Changes to a minibinder against a Streptomyces transferase

The starting design was a 69-residue minibinder that laid its third strand alongside a strand of its target, a transferase from Streptomyces. Every structure and outcome here was computed, and none was checked by experiment.

Target sequence: MTTLARPTAPLRADCIADTAGGLTFDVTVDARGGAAHLVLRRREGHQEVFLPLTPGTGGRLRAALPSSVLLPEGCWDAYARVADDEWRLMPGVMDLRAADGRVPYETRHGNLSLRCGPAG

Starting binder: MLVIDFYLRSGDIVRIEVSARRPSYRELARAVERAARELRREGLEPIAMVLTASEPPAPPRDPRDLDDD

Predicted starting complex, target first:
């Protein structure tokens, strides 16, 4: 038996790199079902990063990845998670002028991922 | 075993070990929420949580997440 849960509309995250080396993500998702997080899942590792999604402007939720949070190098896939429900995020508007070392990008399948490279 | 690093607004990091061998995502969420509440009760505010497991969590449900460069 194979059943795939699909949202009716894609969930997009607008991504902004700031000049302090951080990233912010703005997502439209209904968080009435419980705690909401943006989850970064390392593709070839055993690590996940949970960033709280909190109310932002325009009825959207915002997650922040500060530069003080160090991520091992690799590819990290982005999801929105509310309680036990999880959705693969797609990129929305991306303002990545200030991005360095940790760069959001659109994958081959149109999804949002984050590439973290070595410092050099 | 699951290790959770709580990055605090102060810049400090608090590490918590959870003995679950293969936690479900529900068990992960509850452990994170419980630990975060204890930190807030002590006046500490977590801004990010980095989870490292000895075994990976359940695979993604969407097969397009595999090999998605």
């Amino acid at each position: 038996m194979t059943t795939l849960a699909r949202p009716t509309a894609p969930l997009r995250a607008d991504c902004i790199a700031d000049t302090a080396g951080g990233l912010t993500f703005d997502v439209t998702v209904d968080a009435r079902g419980g705690a909401a997080h943006l989850v970064l899942r390392r593709r070839e590792g055993h690590q996940e990063v949970f960033l709280p999604l909190t109310p932002g402007t325009g009825g959207r939720l915002r997650a922040a990845l500060p530069s003080s949070v160090l991520l091992p190098e690799g590819c990290w896939d982005a999801y929105a998670r509310v309680a036990d429900d999880e959705w693969r995020l797609m990129p929305g508007v991306m303002d990545l002028r200030a991005a360095d070392g940790r760069v959001p990008y659109e994958t081959r399948h149109g999804n949002l991922s984050l590439r973290c490279g070595p410092a050099g | 075993m699951l290790v959770i690093d709580f990055y605090l607004r102060s810049g400090d990091i608090v590490r918590i070990e959870v003995s679950a061998r293969r936690p479900s995502y529900r068990e992960l969420a509850r452990a994170v929420e419980r630990a975060a509440r204890e930190l807030r009760r002590e006046g500490l505010e977590p801004i990010a949580m980095v989870l490292t497991a000895s075994e990976p969590p359940a695979p993604p449900r969407d097969p397009r997440d595999l090999d998605d460069d």

The binder's M49, L51 and A53 formed backbone hydrogen bonds with the target's F50, E48 and H46. On the binder's first strand, Y7 rested against target S68 and V69. On its first helix, Y25 met target R41, E48 and R81, and R26 formed a salt bridge with target D84. Its acidic tail reached target R43, R88 and the stretch from T107 to N111.

1. The first variant, R41A in the binder's helix, came out ahead in the prediction and became the best design so far. Neither arginine nor alanine had a steady contact with the target. In the tail, D69 gained a hydrogen bond and packing with target Y105, while D65 and D68 lost some polar contacts, so the reason for the gain was unclear.

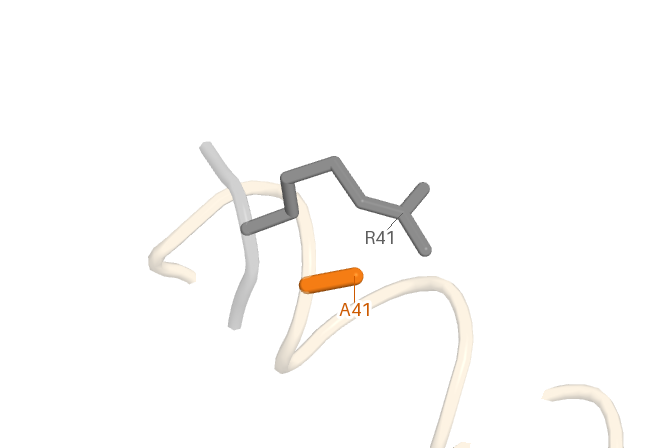
Binder R41A, with the old side chain gray and the new one orange; target residues, blue in close-ups, are too distant to appear here. In every panel, a dashed line is a polar contact in that particular model; the text follows the consensus of the predictions, so the two can differ.

2. Y25P, in the same helix, had a positive predicted effect and was carried forward. The tyrosine had hydrogen-bonded to target R41 and E86 and leaned on R81 and E86, whereas proline only grazed R81. Those losses did not explain the gain, though new hydrogen bonds from the tail to target R108 and H109 may have contributed.

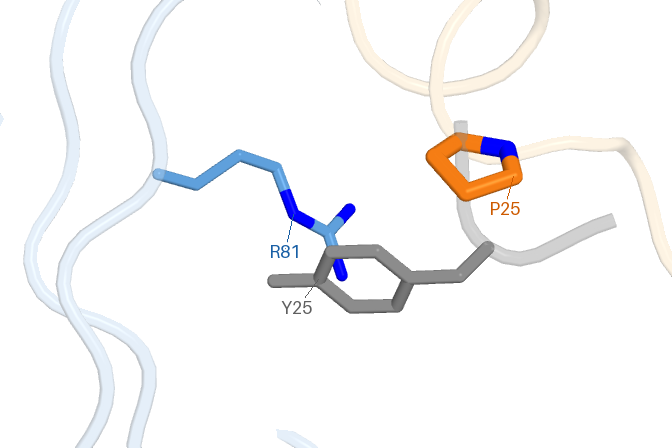
Y25P near target R81, with the old binder laid onto the new pose.

3. Combining A53V in the third strand with D65V and D67F in the tail put the variant far behind in the prediction. Before the changes, A53 had bonded to target H46, D65 had contacted target R88, and D67 had made a salt bridge to R88 and hydrogen bonds to target T107, H109 and N111. The variant could not be placed reliably on the target. Hydrophobic side chains plausibly suited that polar patch poorly, but no single change could be blamed.

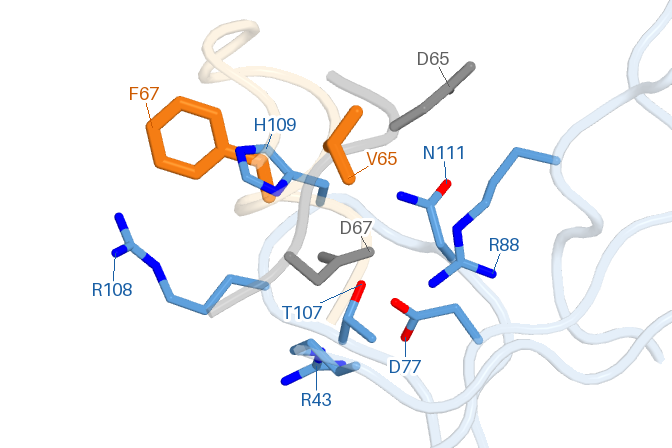
D67F and D65V laid onto the earlier pose, with target R43, D77, R88, T107, R108, H109 and N111.

4. D67S alone came out behind in the prediction. Serine only brushed target R43, T107 and H109, giving up the aspartate's hydrogen bonds and its salt bridge to target R88. A short, neutral side chain apparently could not replace the carboxylate.

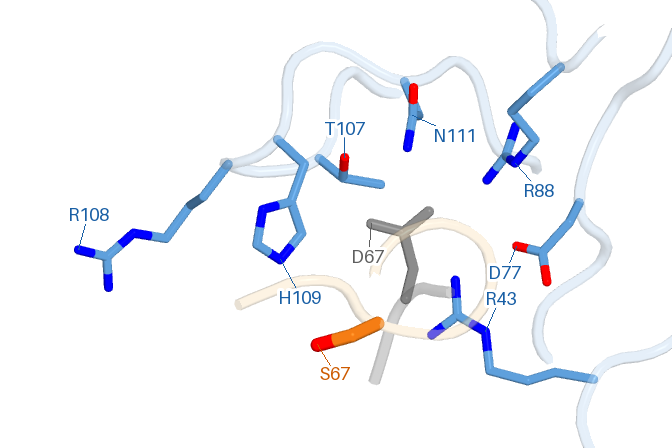
D67S among target R43, D77, R88, T107, R108, H109 and N111.

5. L51V, in the binder's pairing strand, left the prediction about level and was not kept. Like leucine, valine made the backbone hydrogen bond to target E48 and lay against F50, suggesting that a smaller hydrophobic side chain could do the same job.

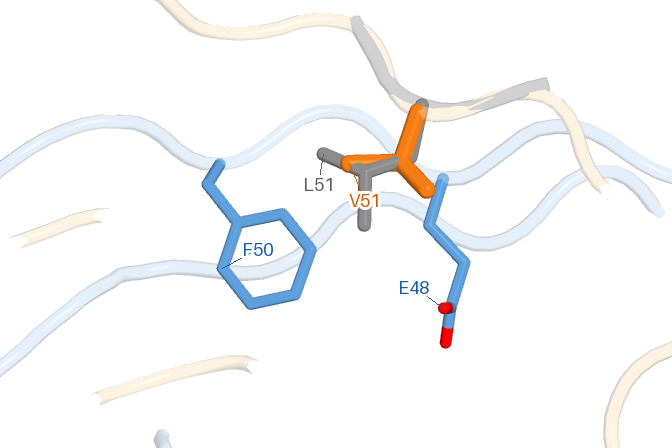
Binder L51V beside target E48 and F50.

6. With L51E at the same position, the predicted effect was strongly negative. The backbone bond and the contact with target F50 survived, but the new carboxylate sat close to target E48. Repulsion between the acids, and a charge against an aromatic ring, were the likely costs.

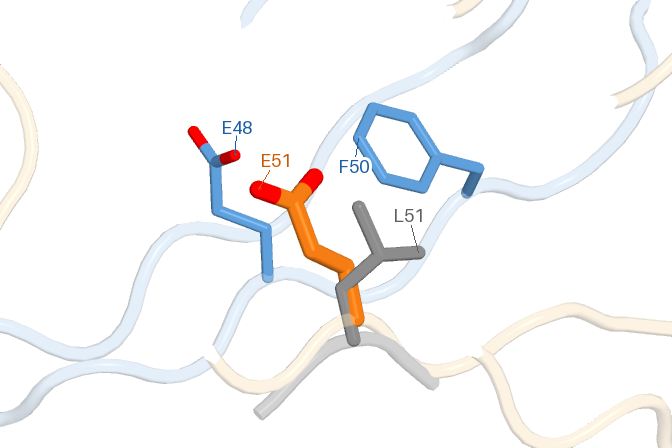
Binder L51E beside target E48 and F50.

7. P25Y and R26A in the helix, with P56A in the loop after the third strand, made little difference to the prediction and were set aside. Tyrosine settled against target R41 and E48, position 26 remained marginal, and A56 touched target H46 as proline had. The helix gained packing with target F50 and R81 while binder P57 and D65 lost contacts, perhaps an even trade.

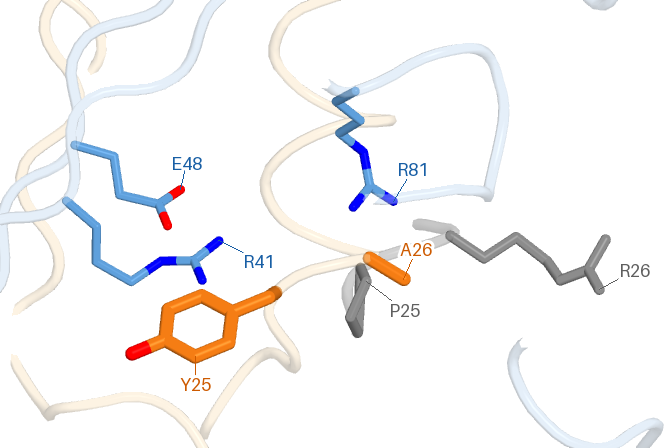
P25Y and R26A with target R41, E48 and R81, the old binder laid onto the new pose.

8. Y7R, in the first strand, had a negative predicted effect. The tyrosine had covered target S68 and V69, whereas arginine offered only a hydrogen bond to the S68 backbone. That bond seemed a poor exchange for the ring's packing.

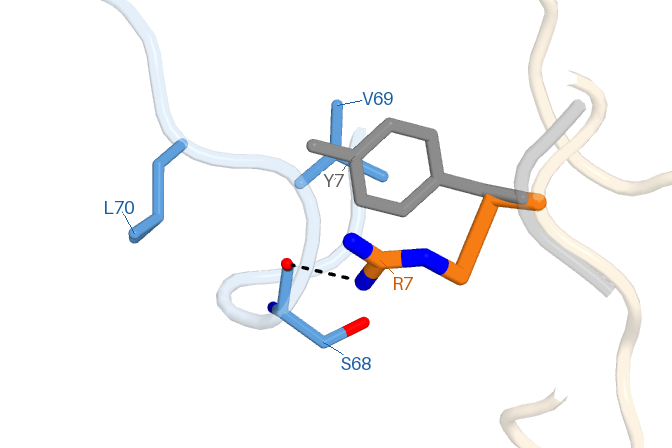
Y7R beside target S68, V69 and L70.

9. The variant with the loop changes R22Y, L66R and D67A fell far behind in the prediction. Y22 gained a hydrogen bond to target E48 where arginine had had no steady partner. However, position 66 lost its backbone bond to target H109, and A67 kept none of the aspartate's network. This agreed with D67S, although the other changes may have added to the cost.

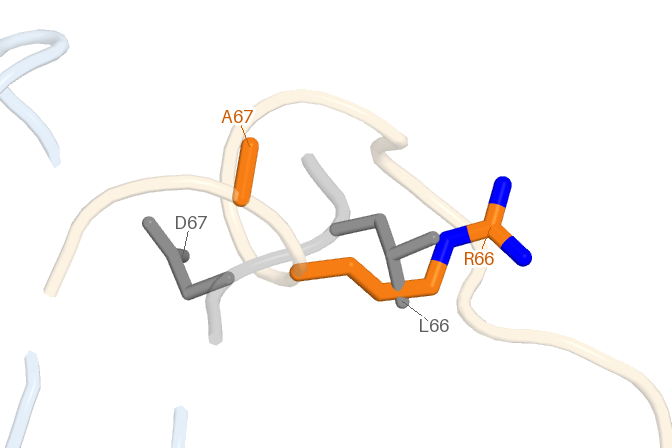
D67A and L66R, with the old binder laid onto the new pose and no target residue near enough to draw.

10. I47V, in the third strand, was roughly neutral in the prediction and was not adopted. Both side chains merely skimmed the target around P52 and P66, so removing one carbon probably had little to disturb.

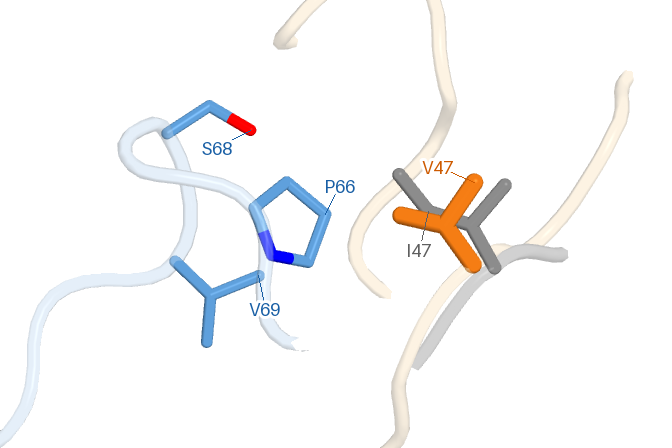
I47V near target P66, S68 and V69.

11. Together, A31L in the helix and P60V and D65S in the final loop had a large negative predicted effect. Position 31 had no steady target contact either way, and position 60 lost a faint one with target Y79. S65 only grazed target R88, where aspartate had supplied packing and a backbone hydrogen bond. This variant could not separate the three effects.

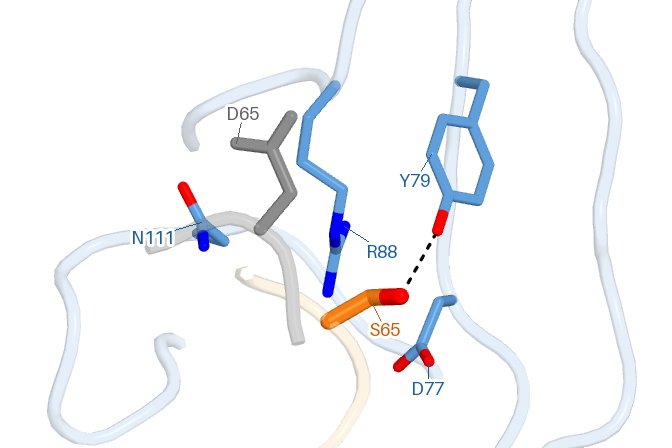
D65S with target D77, Y79, R88 and N111.

12. L51N came out far behind in the prediction. Asparagine kept the backbone bond to target E48 and added another hydrogen bond to it, but no longer lay against F50. Farther along, binder A53 and S54 lost backbone bonds to target H46. Taken with L51V and L51E, this suggested that the position needed a hydrophobic side chain.

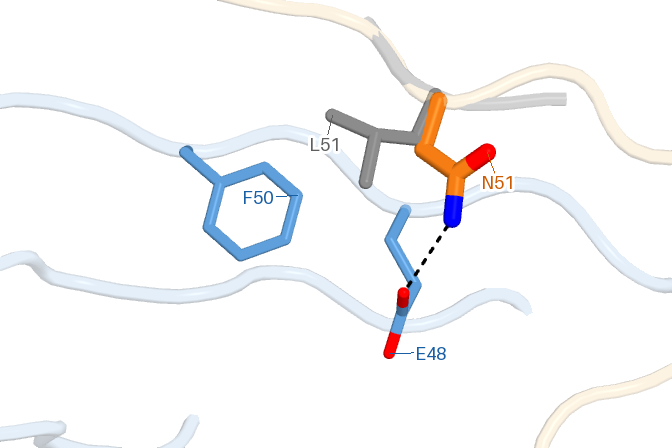
Binder L51N beside target E48 and F50.

13. For E33M in the helix with S54Y and D65E in the final loop, the predicted effect was strongly negative. Methionine made fuller contact with target A35, but Y54 lost the serine's backbone bond to target H46, and E65 lost the aspartate's hold on target R88. Keeping the charge at position 65 thus did not preserve its contacts, at least in this combination.

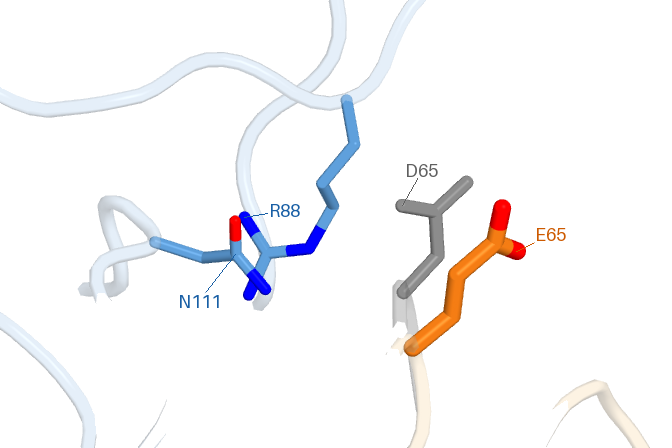
D65E with target R88 and N111.

14. D65S by itself landed far behind in the prediction. Serine lost the contacts with target R88 and only brushed H109, while binder S54 and P57 also lost their grip. The aspartate may have helped hold the whole loop in place, and its loss could have been enough to account for variant 11.

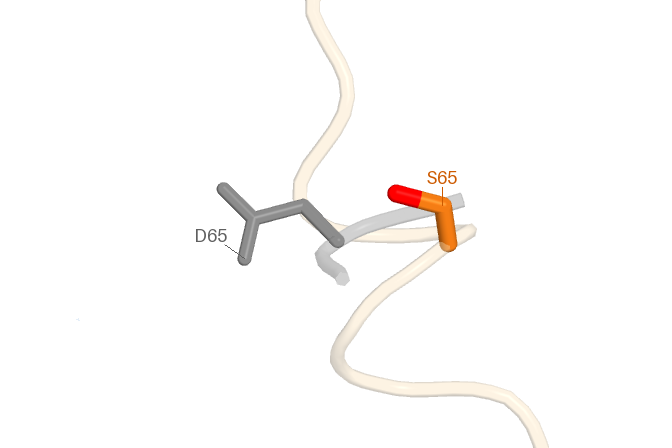
D65S, with the old binder laid onto the new pose and no target residue close enough to show.

15. P25Y, L51V and A53P together came out far ahead in the prediction, giving a new best design so far. The pose shifted. Y25 lay against target R41 and E48, where proline had only grazed R81, and V51 kept leucine's contacts. P53 lost alanine's backbone-to-backbone pairing with target H46 but kept a backbone hydrogen bond to that residue and packed against it. In the helix, A29 gained contact with target F50 and R81, and R26 bonded to target D84. L51V had been neutral alone, as had P25Y in another combination, which hinted at a role for A53P, but no variant isolated it.

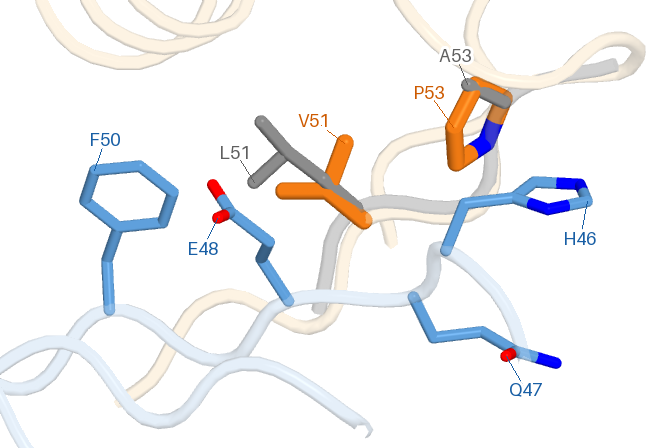
Binder L51V and A53P along target H46, Q47, E48 and F50.

16. R26K and A29S in the helix, with L66G in the tail, had a large negative predicted effect. Lysine still touched target D84 but lost arginine's salt bridge and hydrogen bond. Serine stayed against target F50 and R81, adding a hydrogen bond to R81, and position 66 still just skimmed target R43. Binder R61 and D67 also lost salt bridges, possibly because glycine loosened the tail, though the blame could not be divided.

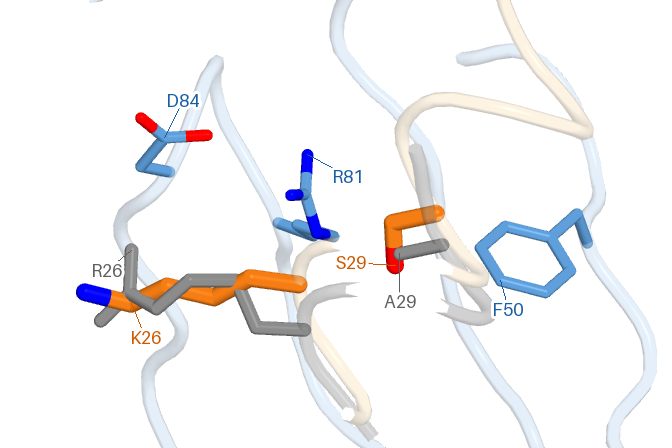
A29S and R26K with target F50, R81 and D84.

17. A29L left the variant far behind in the prediction. Leucine touched target F50 and R81 as alanine had, but binder L28 lost its packing with F50 and binder R26 its bond to the backbone of target D84. The bulkier side chain probably kept the helix from seating as before.

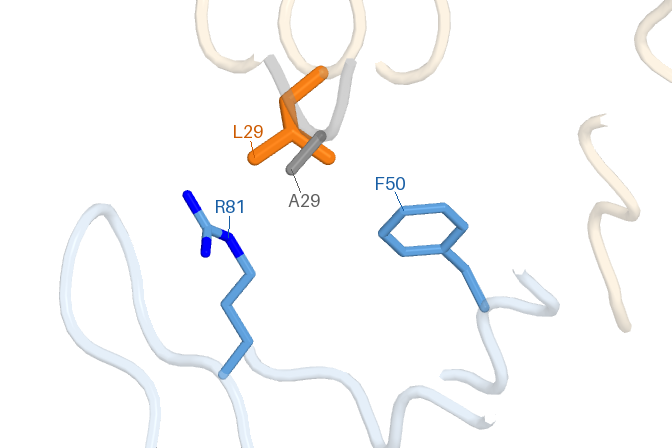
A29L against target F50 and R81.

The best design overall was variant 15, which came out far ahead of the start and had a confidently predicted interface. It carried R41A, L51V and A53P, with position 25 back at its original tyrosine.

Final binder: MLVIDFYLRSGDIVRIEVSARRPSYRELARAVERAARELRAEGLEPIAMVVTPSEPPAPPRDPRDLDDD

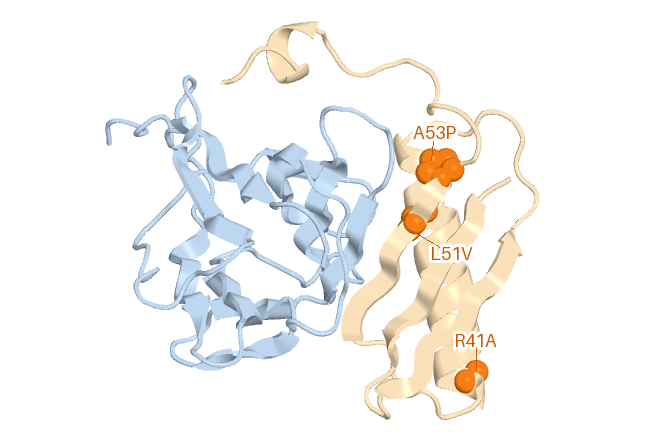
The final complex, with the target pale blue, the binder pale orange and the side chains that differ from the start as orange spheres.

Against this target, the predictions favored three things. The first was a strand pairing through binder M49 and position 51 with target F50 and E48. Position 51 did best with leucine or valine against F50, and the best design had proline at 53 against target H46. Nearby, tyrosine was preferred to arginine at binder position 7, over target V69.

The second was a helix seated against target F50 and R81, with a small alanine at binder position 29 and, in the best design, arginine at 26 reaching target D84. Position 25 accommodated tyrosine or proline, depending on context.

The third was an acidic tail facing target R43, R88 and T107 to N111. Binder D68 and D69 carried much of that network in the final pose, and the single changes, made in the earlier pose, supported keeping aspartate at 65 and 67. The predictions argued against removing those aspartates, adding bulk at 29, or placing a polar or acidic side chain at 51.